User: How can a small protein grip a site made of β-strands flanked by a helix, where backbone groups need hydrogen-bond partners and greasy side chains sit among polar ones? The target is dynein light chain Tctex-type 1 from Alveolata, and the binder has 90 residues.

Target: MDDEGENEFVTEQVQEIAKHAINSTLTNVTYTREKVNQWCQQIIDSCLKELSKLDKPFKYCVTCIIMQKNGAPLHTAATAFWDTKTDGLCCMQVGNDTMDCIVTIYAMQI

Starting binder: GAQLFIRAGADPDRPYPRSIRAPLPESLASSPQRANALVIQILRRFPEAQIDVGPDDDDDDVQTIEIYVEDEDRARAAREFLDRLLRRAQ

Co-folded model of the target and the binder:
Amino acid sequence: MDDEGENEFVTEQVQEIAKHAINSTLTNVTYTREKVNQWCQQIIDSCLKELSKLDKPFKYCVTCIIMQKNGAPLHTAATAFWDTKTDGLCCMQVGNDTMDCIVTIYAMQI
Amino acid sequence: GAQLFIRAGADPDRPYPRSIRAPLPESLASSPQRANALVIQILRRFPEAQIDVGPDDDDDDVQTIEIYVEDEDRARAAREFLDRLLRRAQ
């Protein structure tokens, strides 16, 4: 078991990065098809920028999906899924009244 | 509708000079989970690749995947691998 710690995937850091990126982009906005490209690119770029600041030997895959809701009332919520083999995986879902955003961050150790 | 964007790689601001691209079949474009799984499979096979998924420039209803790689040998291998994965997904 390698316990050096400096190369550790820290789930809480990655979850907070993803949640912050989504919220800073989508809080108080209503689904607008013409803006989805800009929102996704902004969210992904924010995630990648903050992930790079961790200065860890990971290669990151950031997926951003925005889906329009069918009118079901939802409060803004965050959900995370973790699949922990040798790589790090975080899936963060945040919704508002008109859309759900799912960000997945995969960290492959190099 | 759903808008699917994926970006993968260690250097998102500097794509490699070689790329291959293909449209995603509807079975993948309409399923965020399947599209994400495809990107992860490609990244596991080509860990140095950079991958972008997003709507086509000319047709918002078509999703495209683009894989950026370092050299021509990797581009040829990535094309063959992607073609195999896309045939299975149809």

Model: The starting design lays its first strand along a target strand and its second helix across the sheet. All structures and outcomes here are predictions, so real binding may differ. Edited residues are the binder's, and their contact partners are the target's. Each mutant is built on, and compared with, the incumbent, the best design so far.

User: Loop residue Ala2 touches Met67, helix residue Leu43 grazes Cys61 and Met108, and strand residue Phe5 meets Val36, Asn37 and Cys40 while pairing with Cys64's backbone. Consider A2L/F5I/L43I. Does it raise, lower or preserve binding?

Model: Preserves it, as predicted, so the incumbent stays. The pose shifts: Leu2 adds Ile65, Ile43 rests on Met108, and Ile5 trades Val36 for Ile44 but keeps its backbone bond. Individual effects could cancel.

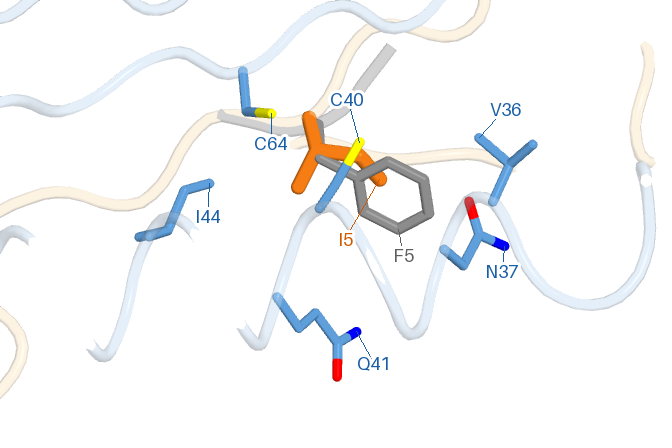
F5I near target Val36, Asn37, Cys40 and Ile44, with the old side chain gray, the new orange and the target blue. Here and below, any dashes link polar atoms that lie close in one sampled model; the discussion ignores those that don't recur across predictions.

User: Arg44, in the helix, brushes Tyr106 and Met108. Is binding preserved, improved or reduced following R44K?

Model: Preserved in the prediction, and the edit is left behind. Lys44 lies against Tyr106, and binder Gln3 gains a hydrogen bond to Arg33. Either long, positive side chain seems acceptable.

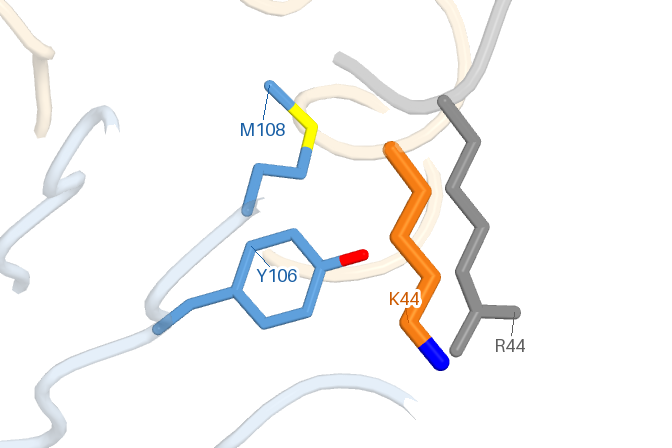
R44K beside target Tyr106 and Met108.

User: Along the strand, Ile6 touches Thr63, Arg7 touches Ile44 and Ala8 touches Cys61. Does I6E/R7G/A8S sacrifice binding strength?

Model: Yes, predicted strength falls sharply, and no reliable pose emerges. Lost nonpolar surface and a floppy glycine could undermine the strand, but no single edit can be blamed.

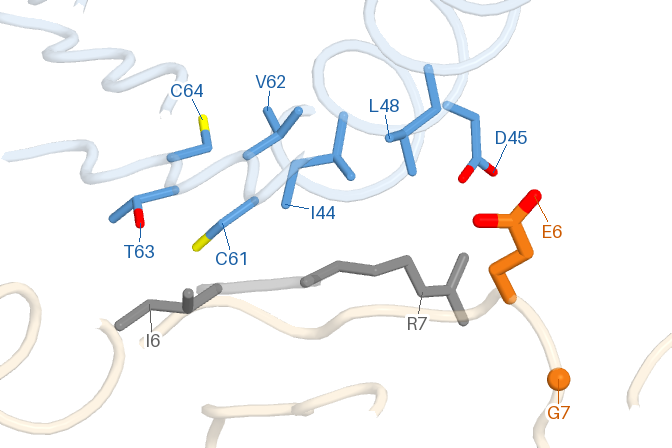
R7G and I6E, overlaid on the earlier pose, near target Ile44, Thr63 and Cys64.

User: Pro32, in the helix, rests on Ile65. What is the expected outcome of P32Y?

Model: Likely comparable to the incumbent, which stays. Tyr32 adds Ile102, while binder Asp60 loses its salt bridge to Arg33, perhaps offsetting the gain.

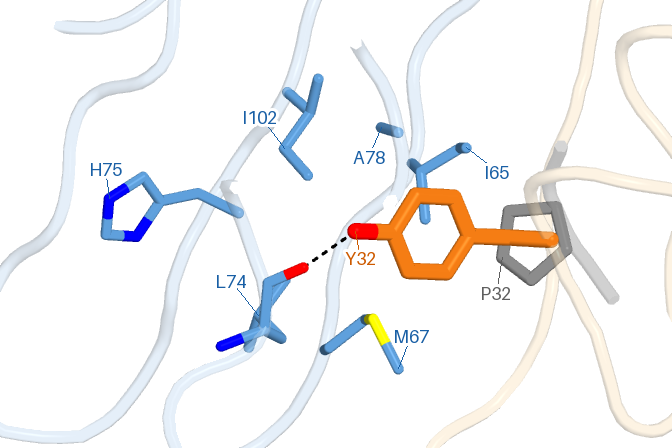
P32Y near target Ile65 and Ile102.

User: Strand residue Gly9 barely reaches Leu48, Tyr60 and Cys61. Is binding enhanced by G9M?

Model: Yes, predicted binding is enhanced, making this the incumbent. Met9 covers Gln41 and Ile44 and pairs with Val62's backbone. Binder Gln3 bonds to Arg33, and binder Ala10 meets Cys61. Methionine probably fills empty space and steadies the strand.

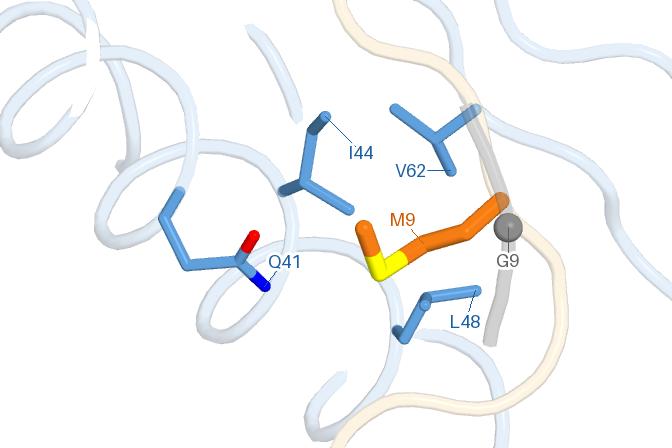
G9M, with the old binder overlaid on the new pose, near target Gln41, Ile44 and Val62.

User: Loop residue Pro47 now leans on Met108. Consider P47I. Does binding rise, fall or hold?

Model: It falls steeply in the prediction, with no trustworthy pose. Proline's ring may fix the loop in a shape that isoleucine cannot hold.

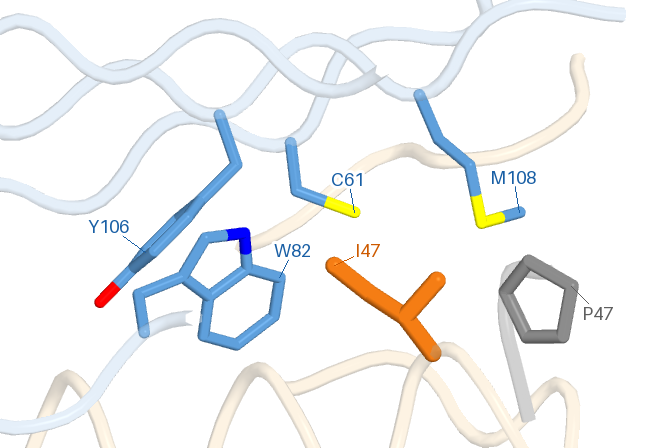
P47I near target Tyr106 and Met108.

User: Phe5 now touches Arg33 and Val36 and pairs with Ile66's backbone. Is binding preserved, improved or reduced following F5E?

Model: Greatly reduced, as modelled. Glu5 keeps only Val36, and binder Gln3 loses its bond to Arg33. Glutamate forms no salt bridge with that arginine and probably suits the partly greasy surface poorly.

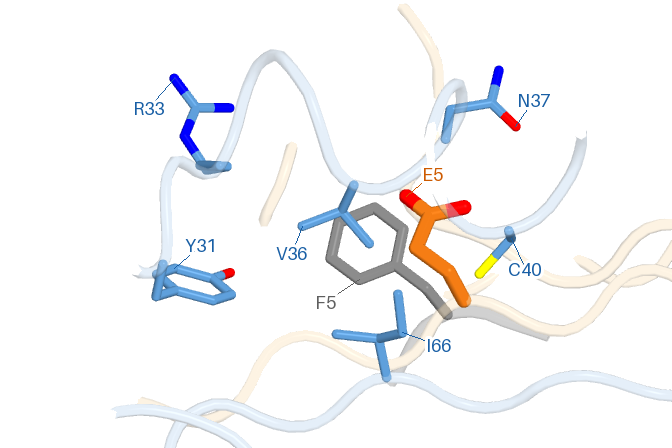
F5E near target Arg33, Val36 and Ile66.

User: Leu43 sits against Cys61. Does L43I alone sacrifice strength?

Model: Yes, predicted strength drops, although Ile43 keeps Cys61 and adds Met108. The contacts don't explain this. Isoleucine's branching near the backbone may suit the helix less well, a cost possibly masked in the earlier triple mutant.

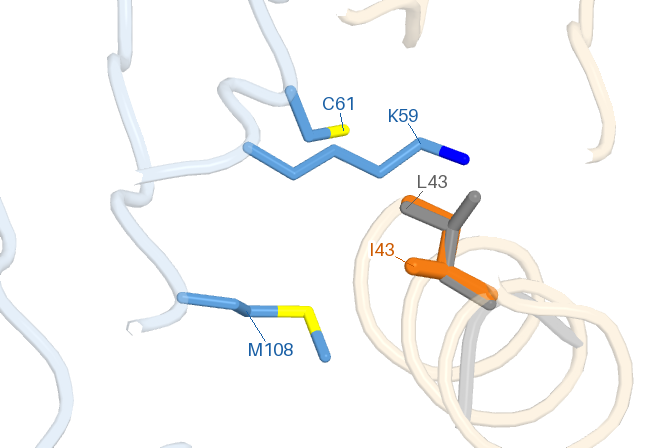
L43I, with the old binder overlaid on the new pose, near target Cys61 and Met108.

User: Ala8 now touches Thr63. In the loops, Pro12 touches Leu48 and Glu48 grazes Lys59. What is expected of A8H/P12K/E48P?

Model: Likely much impaired. His8 meets Cys61, while Lys12 and Pro48 find no lasting partner. Binder Arg7 loses its backbone bond to Cys64, binder Met9 leaves Ile44, and binder Gln3 releases Arg33. The strand seems to loosen, though the responsible edit is unclear.

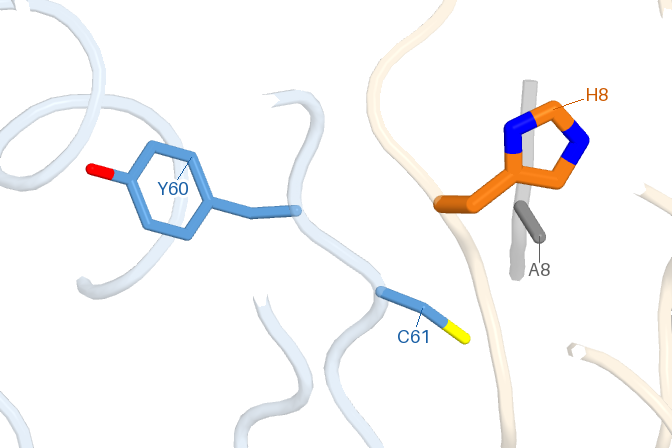
A8H, with the old binder overlaid on the new pose, near target Tyr60 and Cys61.

User: Asn36, in the helix, hydrogen-bonds to Thr63 and Thr104 and touches Ile65. Is binding enhanced by N36F?

Model: No, predicted binding is diminished. Phe36 reaches Cys61, Thr63, Trp82, Thr104 and Tyr106, but the pose shifts and binder Phe5 loses its backbone bond to Ile66. Wider contact apparently cannot replace hydrogen bonds to the threonine hydroxyls.

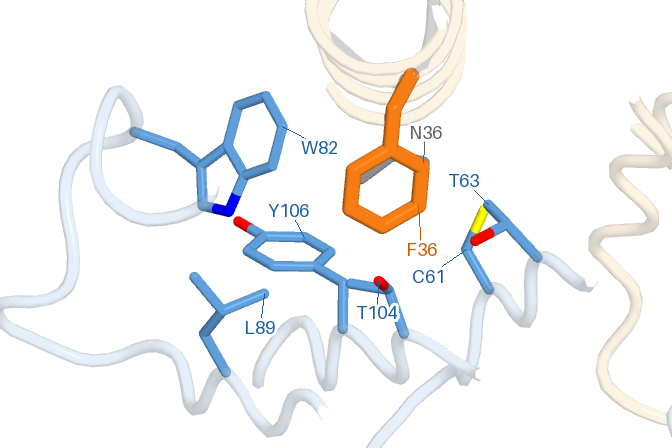
N36F, with the old binder overlaid on the new pose, near target Thr63, Trp82, Thr104 and Tyr106.

User: Phe5 still lies against Arg33 and Val36. Consider F5Y. Does it raise, lower or preserve binding?

Model: Raises it, by prediction, and this becomes the incumbent. Tyr5 retains Val36 and the Ile66 backbone bond while hydrogen-bonding to Arg33. The added hydroxyl plausibly satisfies a polar neighbour without giving up the ring's packing.

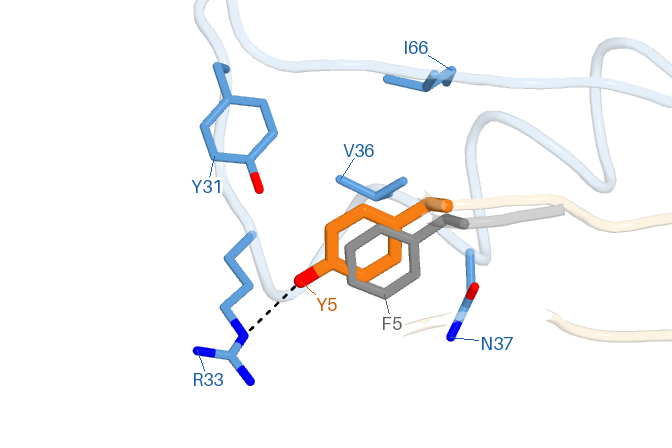
F5Y near target Arg33, Val36 and Ile66.

User: Ala2 now just skims Gln68 and Asn70. Is binding preserved, improved or reduced following A2N?

Model: Improved in the prediction, so Asn2 joins the incumbent. It skims the same residues, leaving the gain unexplained by contacts.

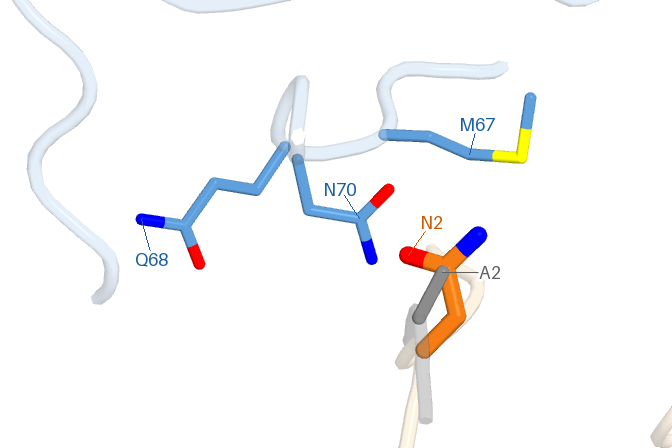
A2N near target Gln68 and Asn70.

User: Leu43 still rests on Cys61. Does L43F sacrifice strength?

Model: Yes, a large loss is predicted. Phe43 adds Tyr60 and Tyr106, but binder Ala10 leaves Cys61 and binder Ile40 leaves Thr104. The ring may wedge its neighbours away. With isoleucine also worse on its own, leucine's shape seems to matter.

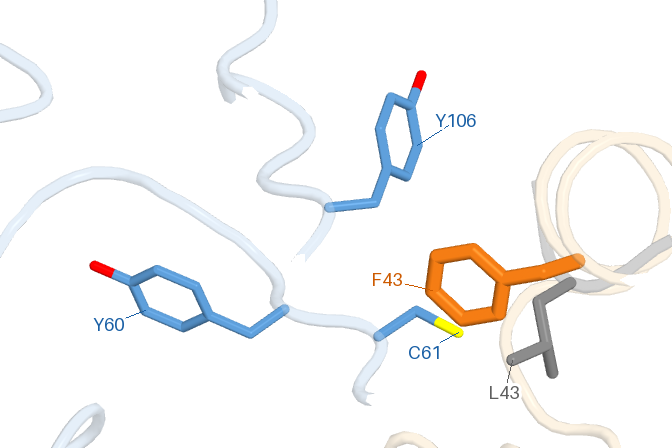
L43F near target Tyr60, Cys61 and Tyr106.

User: Asn2 lightly touches Gln68 and Asn70. What is the expected outcome of N2Y?

Model: Likely far weaker than the incumbent. Tyr2 settles on Met67 and binder Gln33 meets Thr76, but binder Ile40 loses Thr104. Accommodating the ring may disturb the helix's seating.

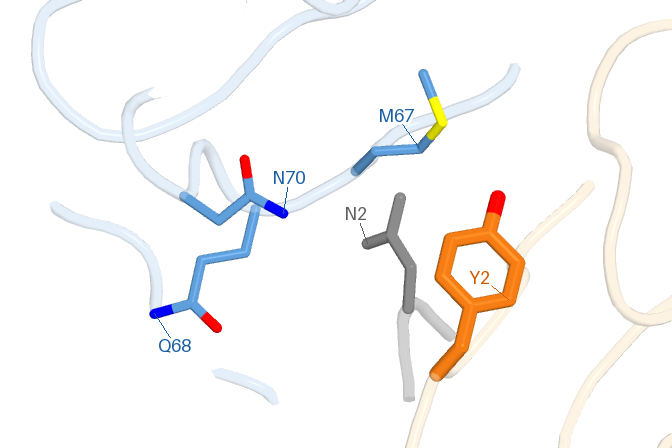
N2Y near target Met67, Gln68 and Asn70.

User: Tyr5 bonds to Arg33 and Ile66's backbone and touches Val36. Is binding enhanced by Y5L?

Model: No, it is greatly diminished in the prediction. Leu5 touches Val36, Asn37 and Cys40 but loses both bonds. Binder Arg44 gains a salt bridge to Asp83, yet binder Met9, Ala10 and Ile40 each lose a contact. The ring probably helps seat the strand here, although isoleucine was tolerated alongside other edits in an earlier pose.

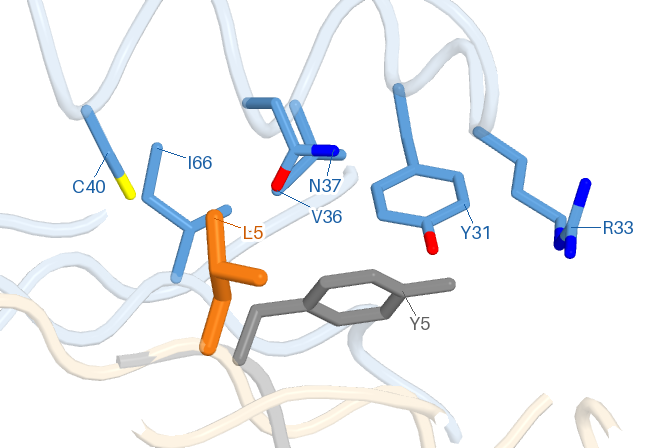
Y5L near target Arg33, Val36, Asn37 and Cys40.

User: Ala37, in the helix, touches Trp82. Consider A37L. Does binding rise, fall or hold?

Model: It is predicted to hold, and the incumbent stays. Leu37 touches Phe81 instead, apparently an even exchange of aromatic partners.

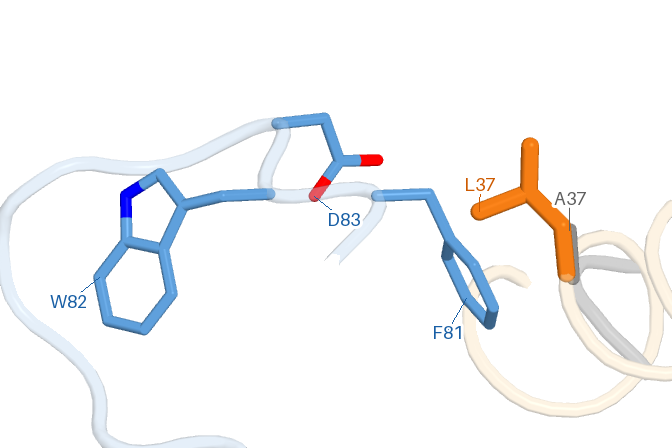
A37L near target Phe81 and Trp82.

User: Strand residue Leu4 touches Met67, helix residue Ile40 touches Trp82 and Thr104, and Glu48 has no steady partner. Is binding preserved, improved or reduced following L4Y/I40L/E48D?

Model: Improved, as computed, so all three are kept. Tyr4 stays on Met67, Leu40 moves to Thr63, and Asp48 forms a salt bridge with Lys59. Charge pairing and better helix packing could both help, but the credit cannot be divided.

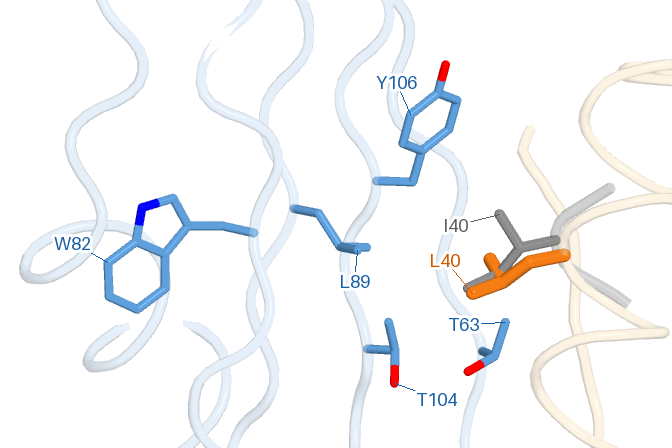
I40L near target Thr63, Trp82 and Thr104.

User: Which design is best overall, and what does this target want?

Model: The best carries A2N/L4Y/F5Y/G9M/I40L/E48D. It is predicted to bind far better than the start, with a confidently modelled interface.

Final binder: GNQYYIRAMADPDRPYPRSIRAPLPESLASSPQRANALVLQILRRFPDAQIDVGPDDDDDDVQTIEIYVEDEDRARAAREFLDRLLRRAQ

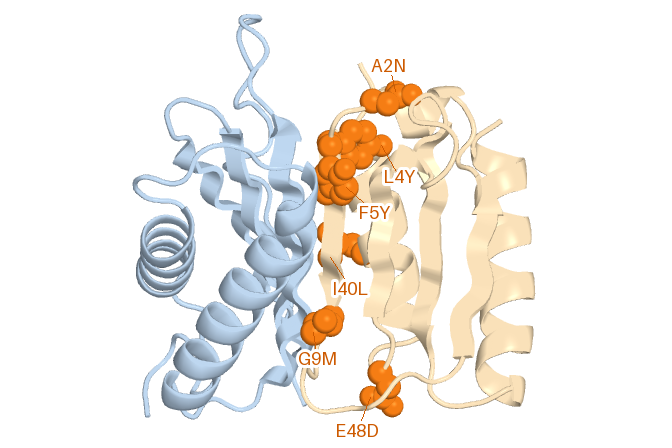
The final complex, with the target pale blue, the binder pale orange and changed side chains as orange spheres.

The predictions favor a binder strand whose residues 5, 7 and 9 pair with the backbone of target Ile66, Cys64 and Val62. They favor tyrosine at 5, to cover Val36 and bond to Arg33, and methionine at 9, against Gln41 and Ile44.

In the binder's helix, they favor asparagine at 36 for the target's two threonines and leucine at 43 for Cys61, with latitude at 32, 37 and 44. In its loops, they favor asparagine at 2 and proline at 47. Tyr4, Leu40 and Asp48 are supported only as a group.

They disfavor aromatic rings at binder positions 2, 36 and 43, glutamate or leucine at 5, and stripping side-chain bulk and nonpolar surface from 6 to 8 together. Extra contacts appear to be a poor bargain when they cost hydrogen bonds or unseat neighbours.